The target is a tail fiber assembly protein, or possibly one domain of it.

Target sequence: MKNYIFCDQNDKYSPAVLNSFYRVADKADYEKAGTWPDKFVEVTDDEFAEFTGTAPVGKVLVSAAGKPEWIDIPAPTHDVLVSLAEQNRQSLIDSATRSISIIQLKLQAGRNLTDSEKQQLNVTLDYIDALDAIDAASAPDINWPTPPVV

Starting minibinder sequence: SGSPASITPEQLQQLLFQLYRLAEEQGDEEAVRKLRRALTLMTQGGDEEAYQDIVDIIRFLWQESEDEEFKFLAQIFLSAYRRYRAEEEAQ

Predicted complex (target, then binder):
């Protein structure tokens, strides 16, 4: 006796619900709502517990030939890693630049900086220079500089 | 972390960006716009509305796509994202 079903694509929803499990005991409720799947496979209690419980390390649930299956999460491509590193570098530069924006205004106005402001400016500029020097093409092997203490 | 099964925000971003690159390669301008929005929502952090918006975008694109690689990767993203949210709620 099988108490559960698995549906790879439940077209009773729009957009379709993927990789869903249903209790046979709840069928009447789903039929009343119009959401009981037309196409499904029956699964054992052990299969239900496996695929709805804790996933194996590094795996996610997919459907294969209408049945549940664990697969490894694919590794990102090099192009993806480089693009993400470029975005991170720019975000860090932008944040660091904002942290010294008042100091920039003071310098433009010809004002003297305090010793604390001079130090903040110099450490922030060194940090930005280190970020600018990063080669994103070497992702994921990037040594990110430590942000200055603000 | 000592947790063997944690899905990270970095992994989710990588999967979503890979979908974006596939859409670009296919010249699918609508998918590119929707995936750019999903990437923005992911980067801004996740309240429940952002989570549901991202899920809705990917389900829609999965349903509309004719490319098996894209559909498979979209399925993977949805499963990983659901697992991530479940693990986050358990903490």
């Amino acid at each position: 006796m099988k108490n559960y079903i698995f549906c790879d694509q439940n077209d009773k929803y729009s957009p379709a619900v993927l990789n869903s499990f249903y209790r046979v005991a709840d069928k009447a409720d789903y039929e009343k709502a119009g959401t009981w799947p037309d196409k499904f496979v029956e699964v054992t209690d052990d299969e239900f517990a496996e695929f709805t419980g804790t996933a194996p390390v590094g795996k996610v649930l997919v459907s294969a030939a209408g049945k549940p299956e664990w697969i490894d999460i694919p590794a990102p491509t090099h192009d993806v890693l480089v693009s993400l590193a470029e975005q991170n570098r720019q975000s860090l530069i932008d944040s660091a630049t904002r942290s010294i924006s008042i100091i920039q205004l003071k310098l433009q106005a010809g004002r003297n900086l305090t010793d604390s402001e001079k130090q903040q400016l110099n450490v922030t500029l060194d940090y930005i220079d280190a970020l600018d020097a990063i080669d994103a093409a070497s992702a994921p092997d990037i040594n990110w500089p430590t942000p200055p203490v603000v | 972390s000592g947790s063997p099964a944690s899905i990270t925000p970095e992994q989710l971003q990588q999967l979503l960006f890979q979908l974006y690159r596939l859409a670009e390669e296919q010249g699918d301008e609508e998918a590119v716009r929707k995936l750019r929005r999903a990437l923005t929502l992911m980067t801004q952090g996740g309240d429940e509305e952002a989570y549901q918006d991202i899920v809705d975008i990917i389900r829609f694109l999965w349903q509309e796509s004719e490319d098996e690689e894209f559909k498979f990767l979209a399925q993977i993203f949805l499963s990983a994202y659901r697992r991530y949210r479940a693990e986050e709620e358990a903490q």

Every structure and every effect on binding described here is computed, and none is measured.

What does A80L do in the binder's fourth helix? It is predicted to be helpful. The alanine only grazes target V60, whereas leucine rests against both V60 and I73. Binder I76 also gains contact with V60, while binder L15 leaves I73, S79 leaves V60 and R83 loses its hydrogen bond to the backbone of target P56. The larger nonpolar side chain probably covers this hydrophobic patch well enough to outweigh those losses. A80L is carried forward.

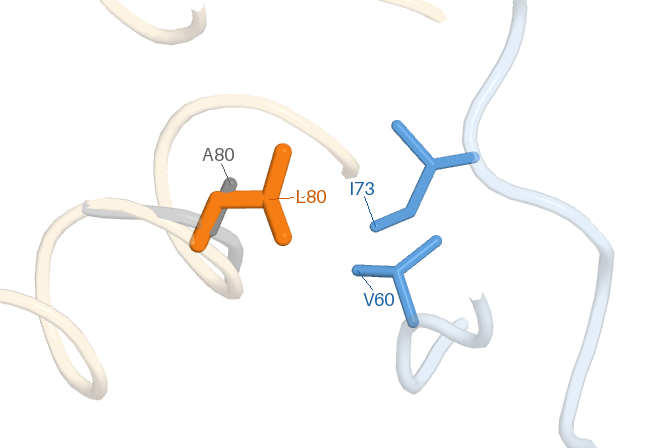
A80L beside target V60 and I73, with the old side chain in gray, the new one in orange and target residues in blue. Only one of the repeated predictions is pictured each time, with dashes for its possible hydrogen bonds; only those that persist from model to model count as bonds in the text.

One turn along the same helix, how does R83Q fare? The mutation is predicted to be helpful. In the best design so far, the arginine simply leans on target A55. Glutamine keeps that contact, adds V60 and forms hydrogen bonds with the backbone of target K59 and L61. Binder S79 also settles against L61, though binder F17 loses target V80. A shorter, neutral amide can both donate and accept hydrogen bonds, which likely suits this stretch of backbone. The best design so far now carries A80L+R83Q.

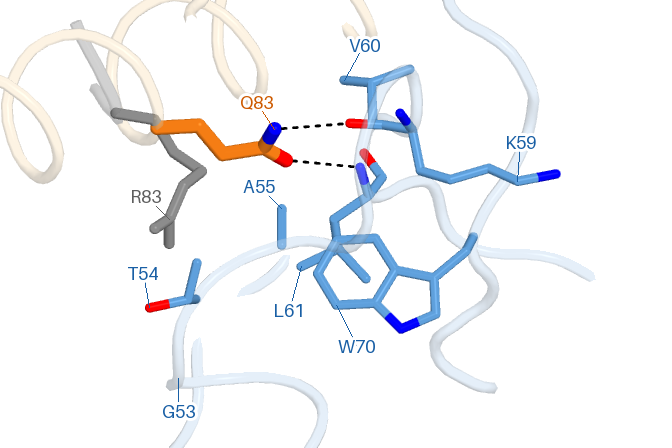
R83Q among target residues including A55, K59, V60 and L61.

What happens with F17L in the binder's first helix? It is predicted to be harmless, with no clear gain, and is not kept. Phenylalanine lies against S83, L84 and Q87 of a target helix, while leucine touches V80 and L84. Binder R21 loses its hydrogen bond to target S83, and binder A5 leaves target V57. An aliphatic side chain seems to cover this surface about as well as a ring.

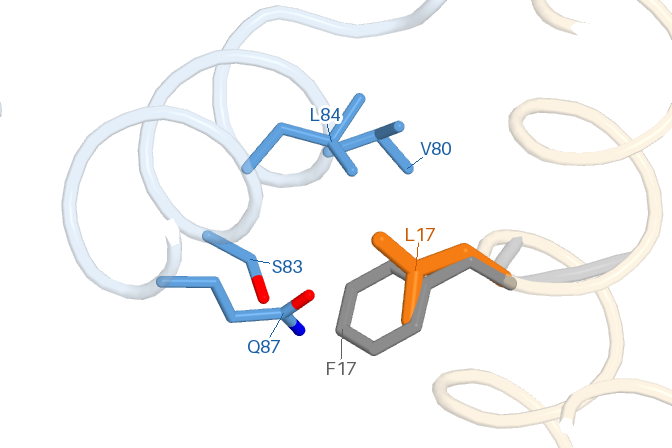
F17L with target V80, S83, L84 and Q87.

Does T43A, in the binder's second helix, make a difference? This design is predicted to suffer, making the mutation harmful, and threonine stays. Neither residue has a steady contact with the target, so the contacts do not explain the result. An effect on the binder's own structure is possible but unproven.

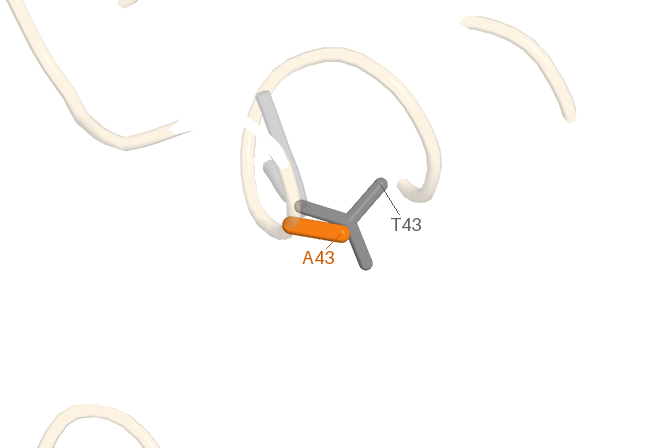
T43A, with no target residue close enough to be drawn.

What follows from S79T in the binder's fourth helix? The mutation is predicted to be very harmful and is dropped. Serine sits against target L61 and hydrogen-bonds to its backbone. With threonine, the binder cannot be placed on the target with confidence, so there are no new contacts to interpret. Threonine retains the hydroxyl but adds a methyl branch near the main chain, which may crowd a snug site or strain the helix.

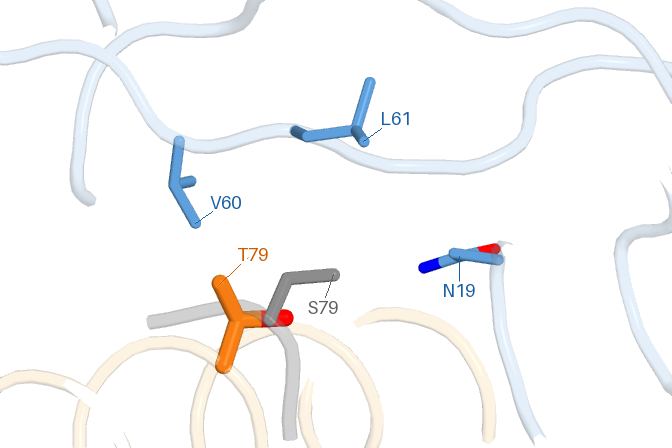
S79T near target N19, V60 and L61.

How does the binder respond to R21L in its first helix? The swap is predicted to be harmless but no better, so it is set aside. Arginine hydrogen-bonds to target S83, while leucine lies against V80 and S83. Either nonpolar contact makes up for the lost bond, or that bond contributes little to begin with.

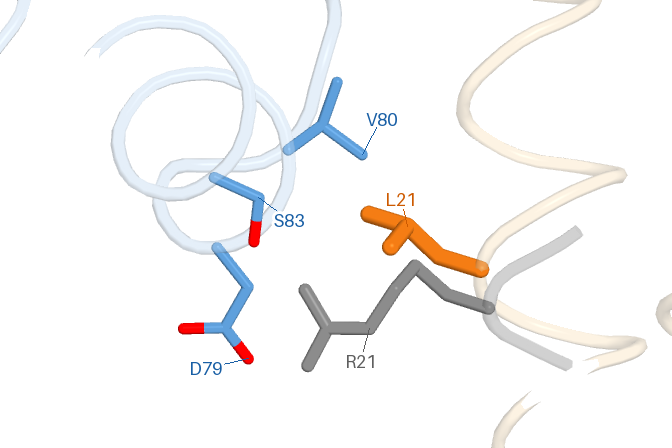
R21L facing target D79, V80 and S83.

What about S3E, in the loop at the binder's N terminus? The added negative charge is predicted to be harmless, and serine remains. Neither side chain engages the target steadily. Nearby, binder A5 loses its contact with target V57, which suggests that this end of the chain contributes little.

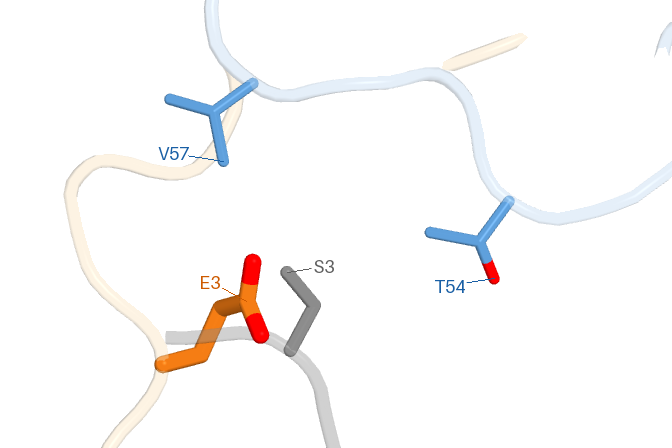
S3E with target T54 and V57.

Returning to binder position 21, what does R21I do? The prediction is a harmless mutation with no advantage, and it is not adopted. Isoleucine gives up arginine's hydrogen bond to target S83 and touches V80 instead. Together with the leucine design, this suggests that the position needs neither a positive charge nor a hydrogen bond donor.

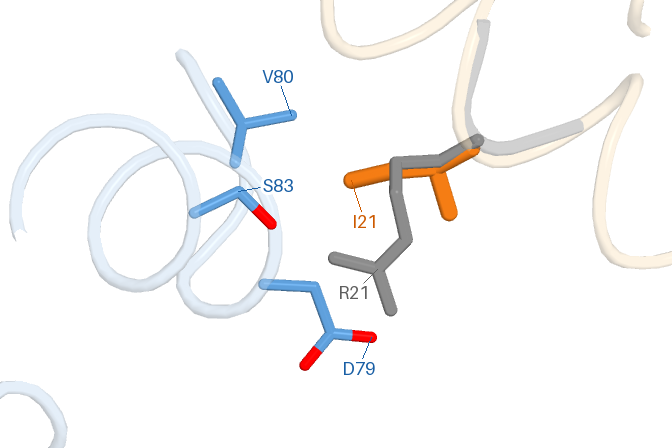
R21I alongside target D79, V80 and S83.

Where does L80P leave the design? Proline is predicted to be severely harmful here, so leucine is retained. The contacts of leucine with target V60 and I73 vanish, and proline makes no steady ones of its own. The binder shifts, bringing its I7 and Q11 onto target I73 and its Q13 onto target L84. Meanwhile binder S79 loses its hydrogen bond to the L61 backbone, Q75 leaves target L18 and A5 leaves target V57. Proline lacks the backbone NH that a helix relies on, so it probably distorts the fourth helix as well as uncovering the hydrophobic patch.

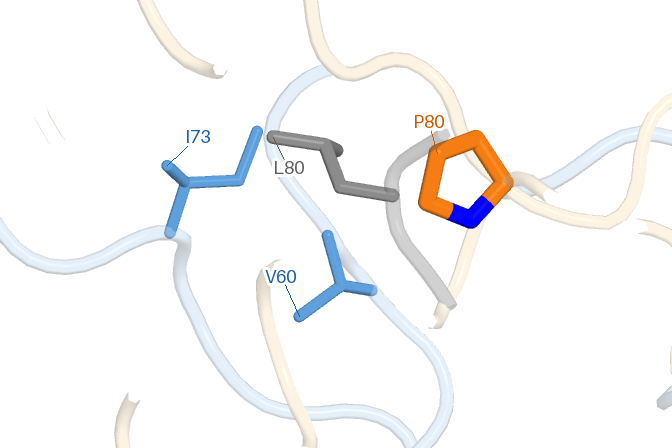
L80P next to target V60 and I73.

What is the effect of L78V, also in the binder's fourth helix? It is predicted to be harmless, and the best design so far is unchanged. Leucine only brushes target L18, and valine has no steady contact. Elsewhere, binder R59 gains target V17 and F60 gains target P15, while Q75 leaves target L18 and E25 approaches the similarly charged target D79. These shifts appear either minor or mutually offsetting, and position 78 looks peripheral to the interface.

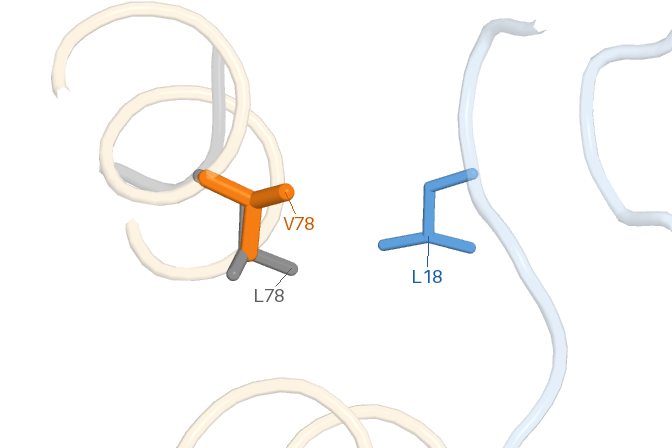
L78V near target L18.

How does Q18A play out in the binder's first helix? Trimming this side chain is predicted to be harmless, though it earns no place in the design. Glutamine rests on target V80, which alanine hardly reaches. The contact seems dispensable, a reminder that a residue can touch the target without doing much to hold it.

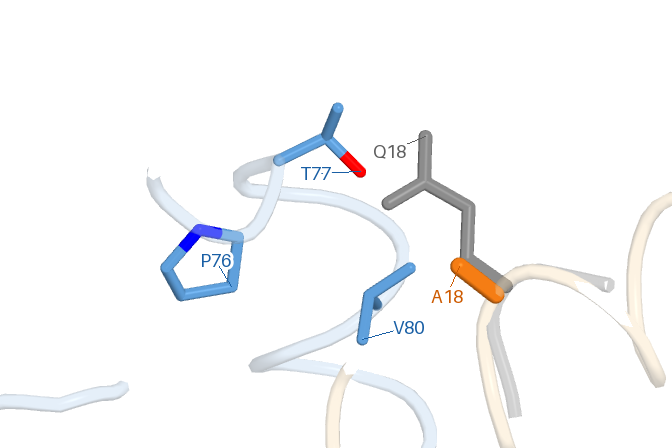
Q18A with target P76, T77 and V80.

What comes of D53R in the binder's third helix? The charge reversal is predicted to be harmless and is not carried forward. Neither aspartate nor arginine has a steady contact with the target, so the charge here probably has no partner across the interface.

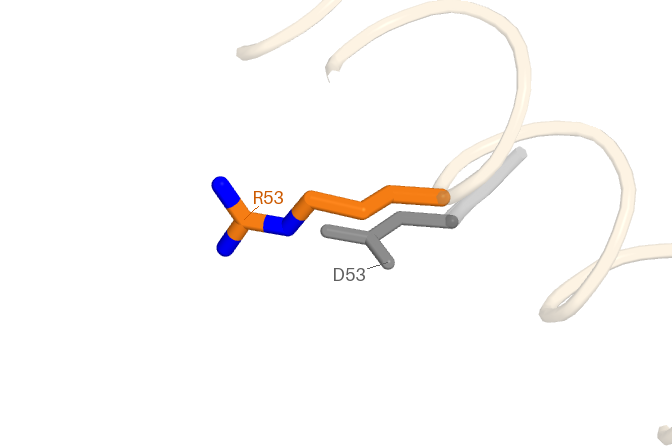
D53R, with no target residue near enough to appear.

Further along that helix, what does F60R change? By prediction it is harmless but offers no benefit, so phenylalanine stays. The ring makes only glancing contact with target P15, while arginine lies against it, and binder F17 regains target V80. The hydrocarbon part of arginine can rest on a proline ring, but the closer contact seems to add little.

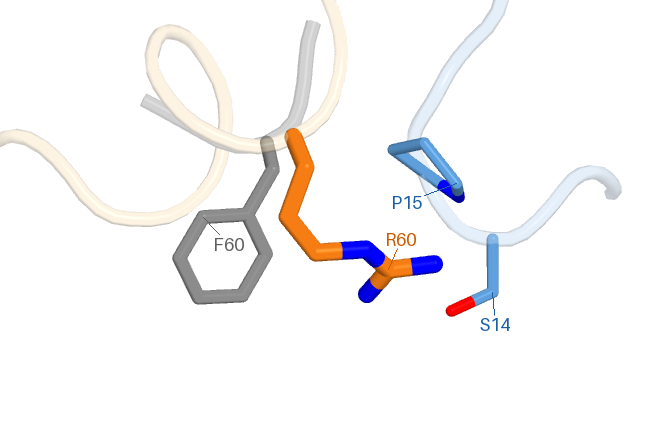
F60R beside target S14 and P15.

How does the design take W62Y, also in the third helix? The smaller aromatic residue is predicted to be harmless, and it is not kept. Tryptophan touches target Q9 and L18, while tyrosine keeps only L18. Binder Q75 also leaves target L18, and A5 leaves target V57. Covering L18 may be the useful job of this position, with the reach to Q9 optional.

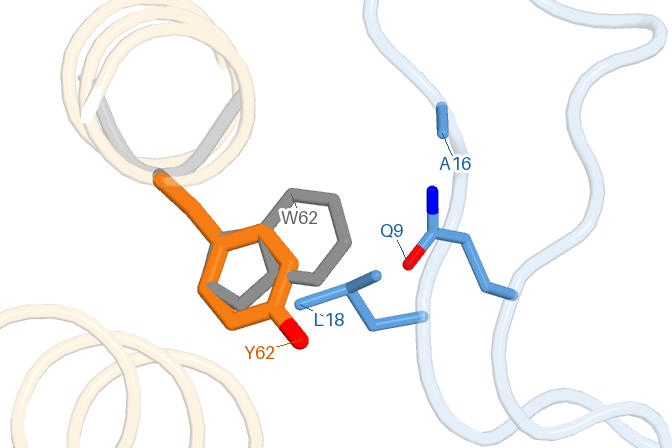
W62Y with target Q9, A16 and L18.

What does an aromatic ring do at binder position 21, in R21Y? The mutation is predicted to be harmless, again without improvement, and arginine remains. Tyrosine lies against target D79 in place of the hydrogen bond to S83. Arginine, leucine, isoleucine and tyrosine thus fare alike, suggesting a permissive site at the edge of the interface.

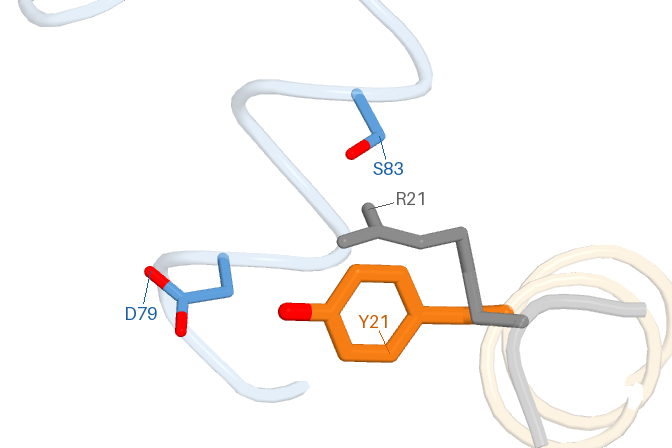
R21Y facing target D79 and S83.

What is the result of Q83E in the binder's fourth helix? It is predicted to be strongly harmful, and glutamine is kept. Glutamine lies against target A55 and V60 and hydrogen-bonds to the backbone of K59 and L61. Glutamate trades all of this for a hydrogen bond to the A55 backbone, and binder Q75 also leaves target L18. The two side chains are nearly the same shape, so chemistry is the likely cause. Unlike glutamine or the original arginine, charged glutamate cannot donate a hydrogen bond to a backbone carbonyl, and its negative charge would be costly to bury there.

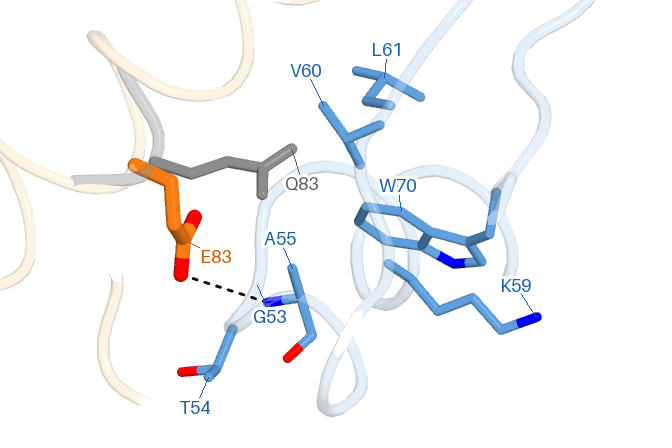
Q83E among target residues including A55, K59, V60 and L61.

The best design overall carries A80L+R83Q. It is predicted to bind far better than the starting design, and its interface is modelled with confidence.

Final sequence: SGSPASITPEQLQQLLFQLYRLAEEQGDEEAVRKLRRALTLMTQGGDEEAYQDIVDIIRFLWQESEDEEFKFLAQIFLSLYRQYRAEEEAQ

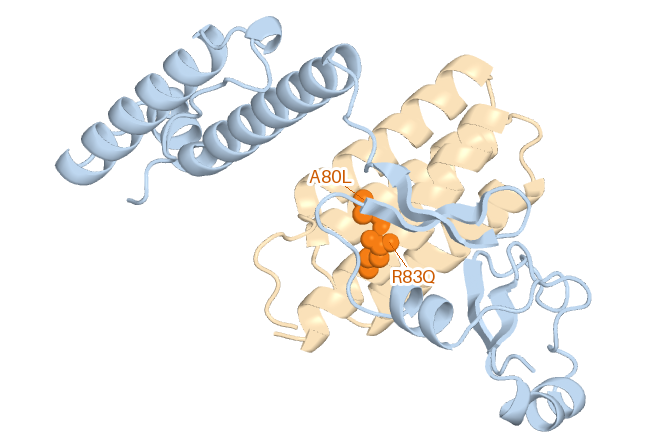
The whole final complex, with the target in pale blue, the binder in pale orange and the side chains that differ from the start as orange spheres.

What, then, does this target want from a binder? The predictions favor a helix fitted closely against the target strand around K59, V60 and L61, with binder positions 79, 80 and 83 carrying the interface. At 79 they favor a small serine that can hydrogen-bond to the L61 backbone. At 80 they favor a hydrophobic side chain such as leucine, long enough to cover target V60 and I73. At 83 they favor glutamine, whose neutral amide pairs with the K59 and L61 backbone.

Other modelled contacts surround this core, although no design tests them by direct mutation. Binder F72 and I76 lie against target I71, binder Q75 hydrogen-bonds to target N19 and S63, and binder R59 and Q63 hydrogen-bond to the target loop backbone around P15 and A16. The predictions are more relaxed about binder positions 17 and 62, where leucine and tyrosine respectively serve as well as the original residues. They also tolerate the mutations tried at 3, 18, 21, 53, 60 and 78.

The predictions argue most strongly against branched threonine at binder position 79, proline at 80 and negatively charged glutamate at 83. They also favor keeping binder T43 over alanine, for a reason the contacts do not reveal.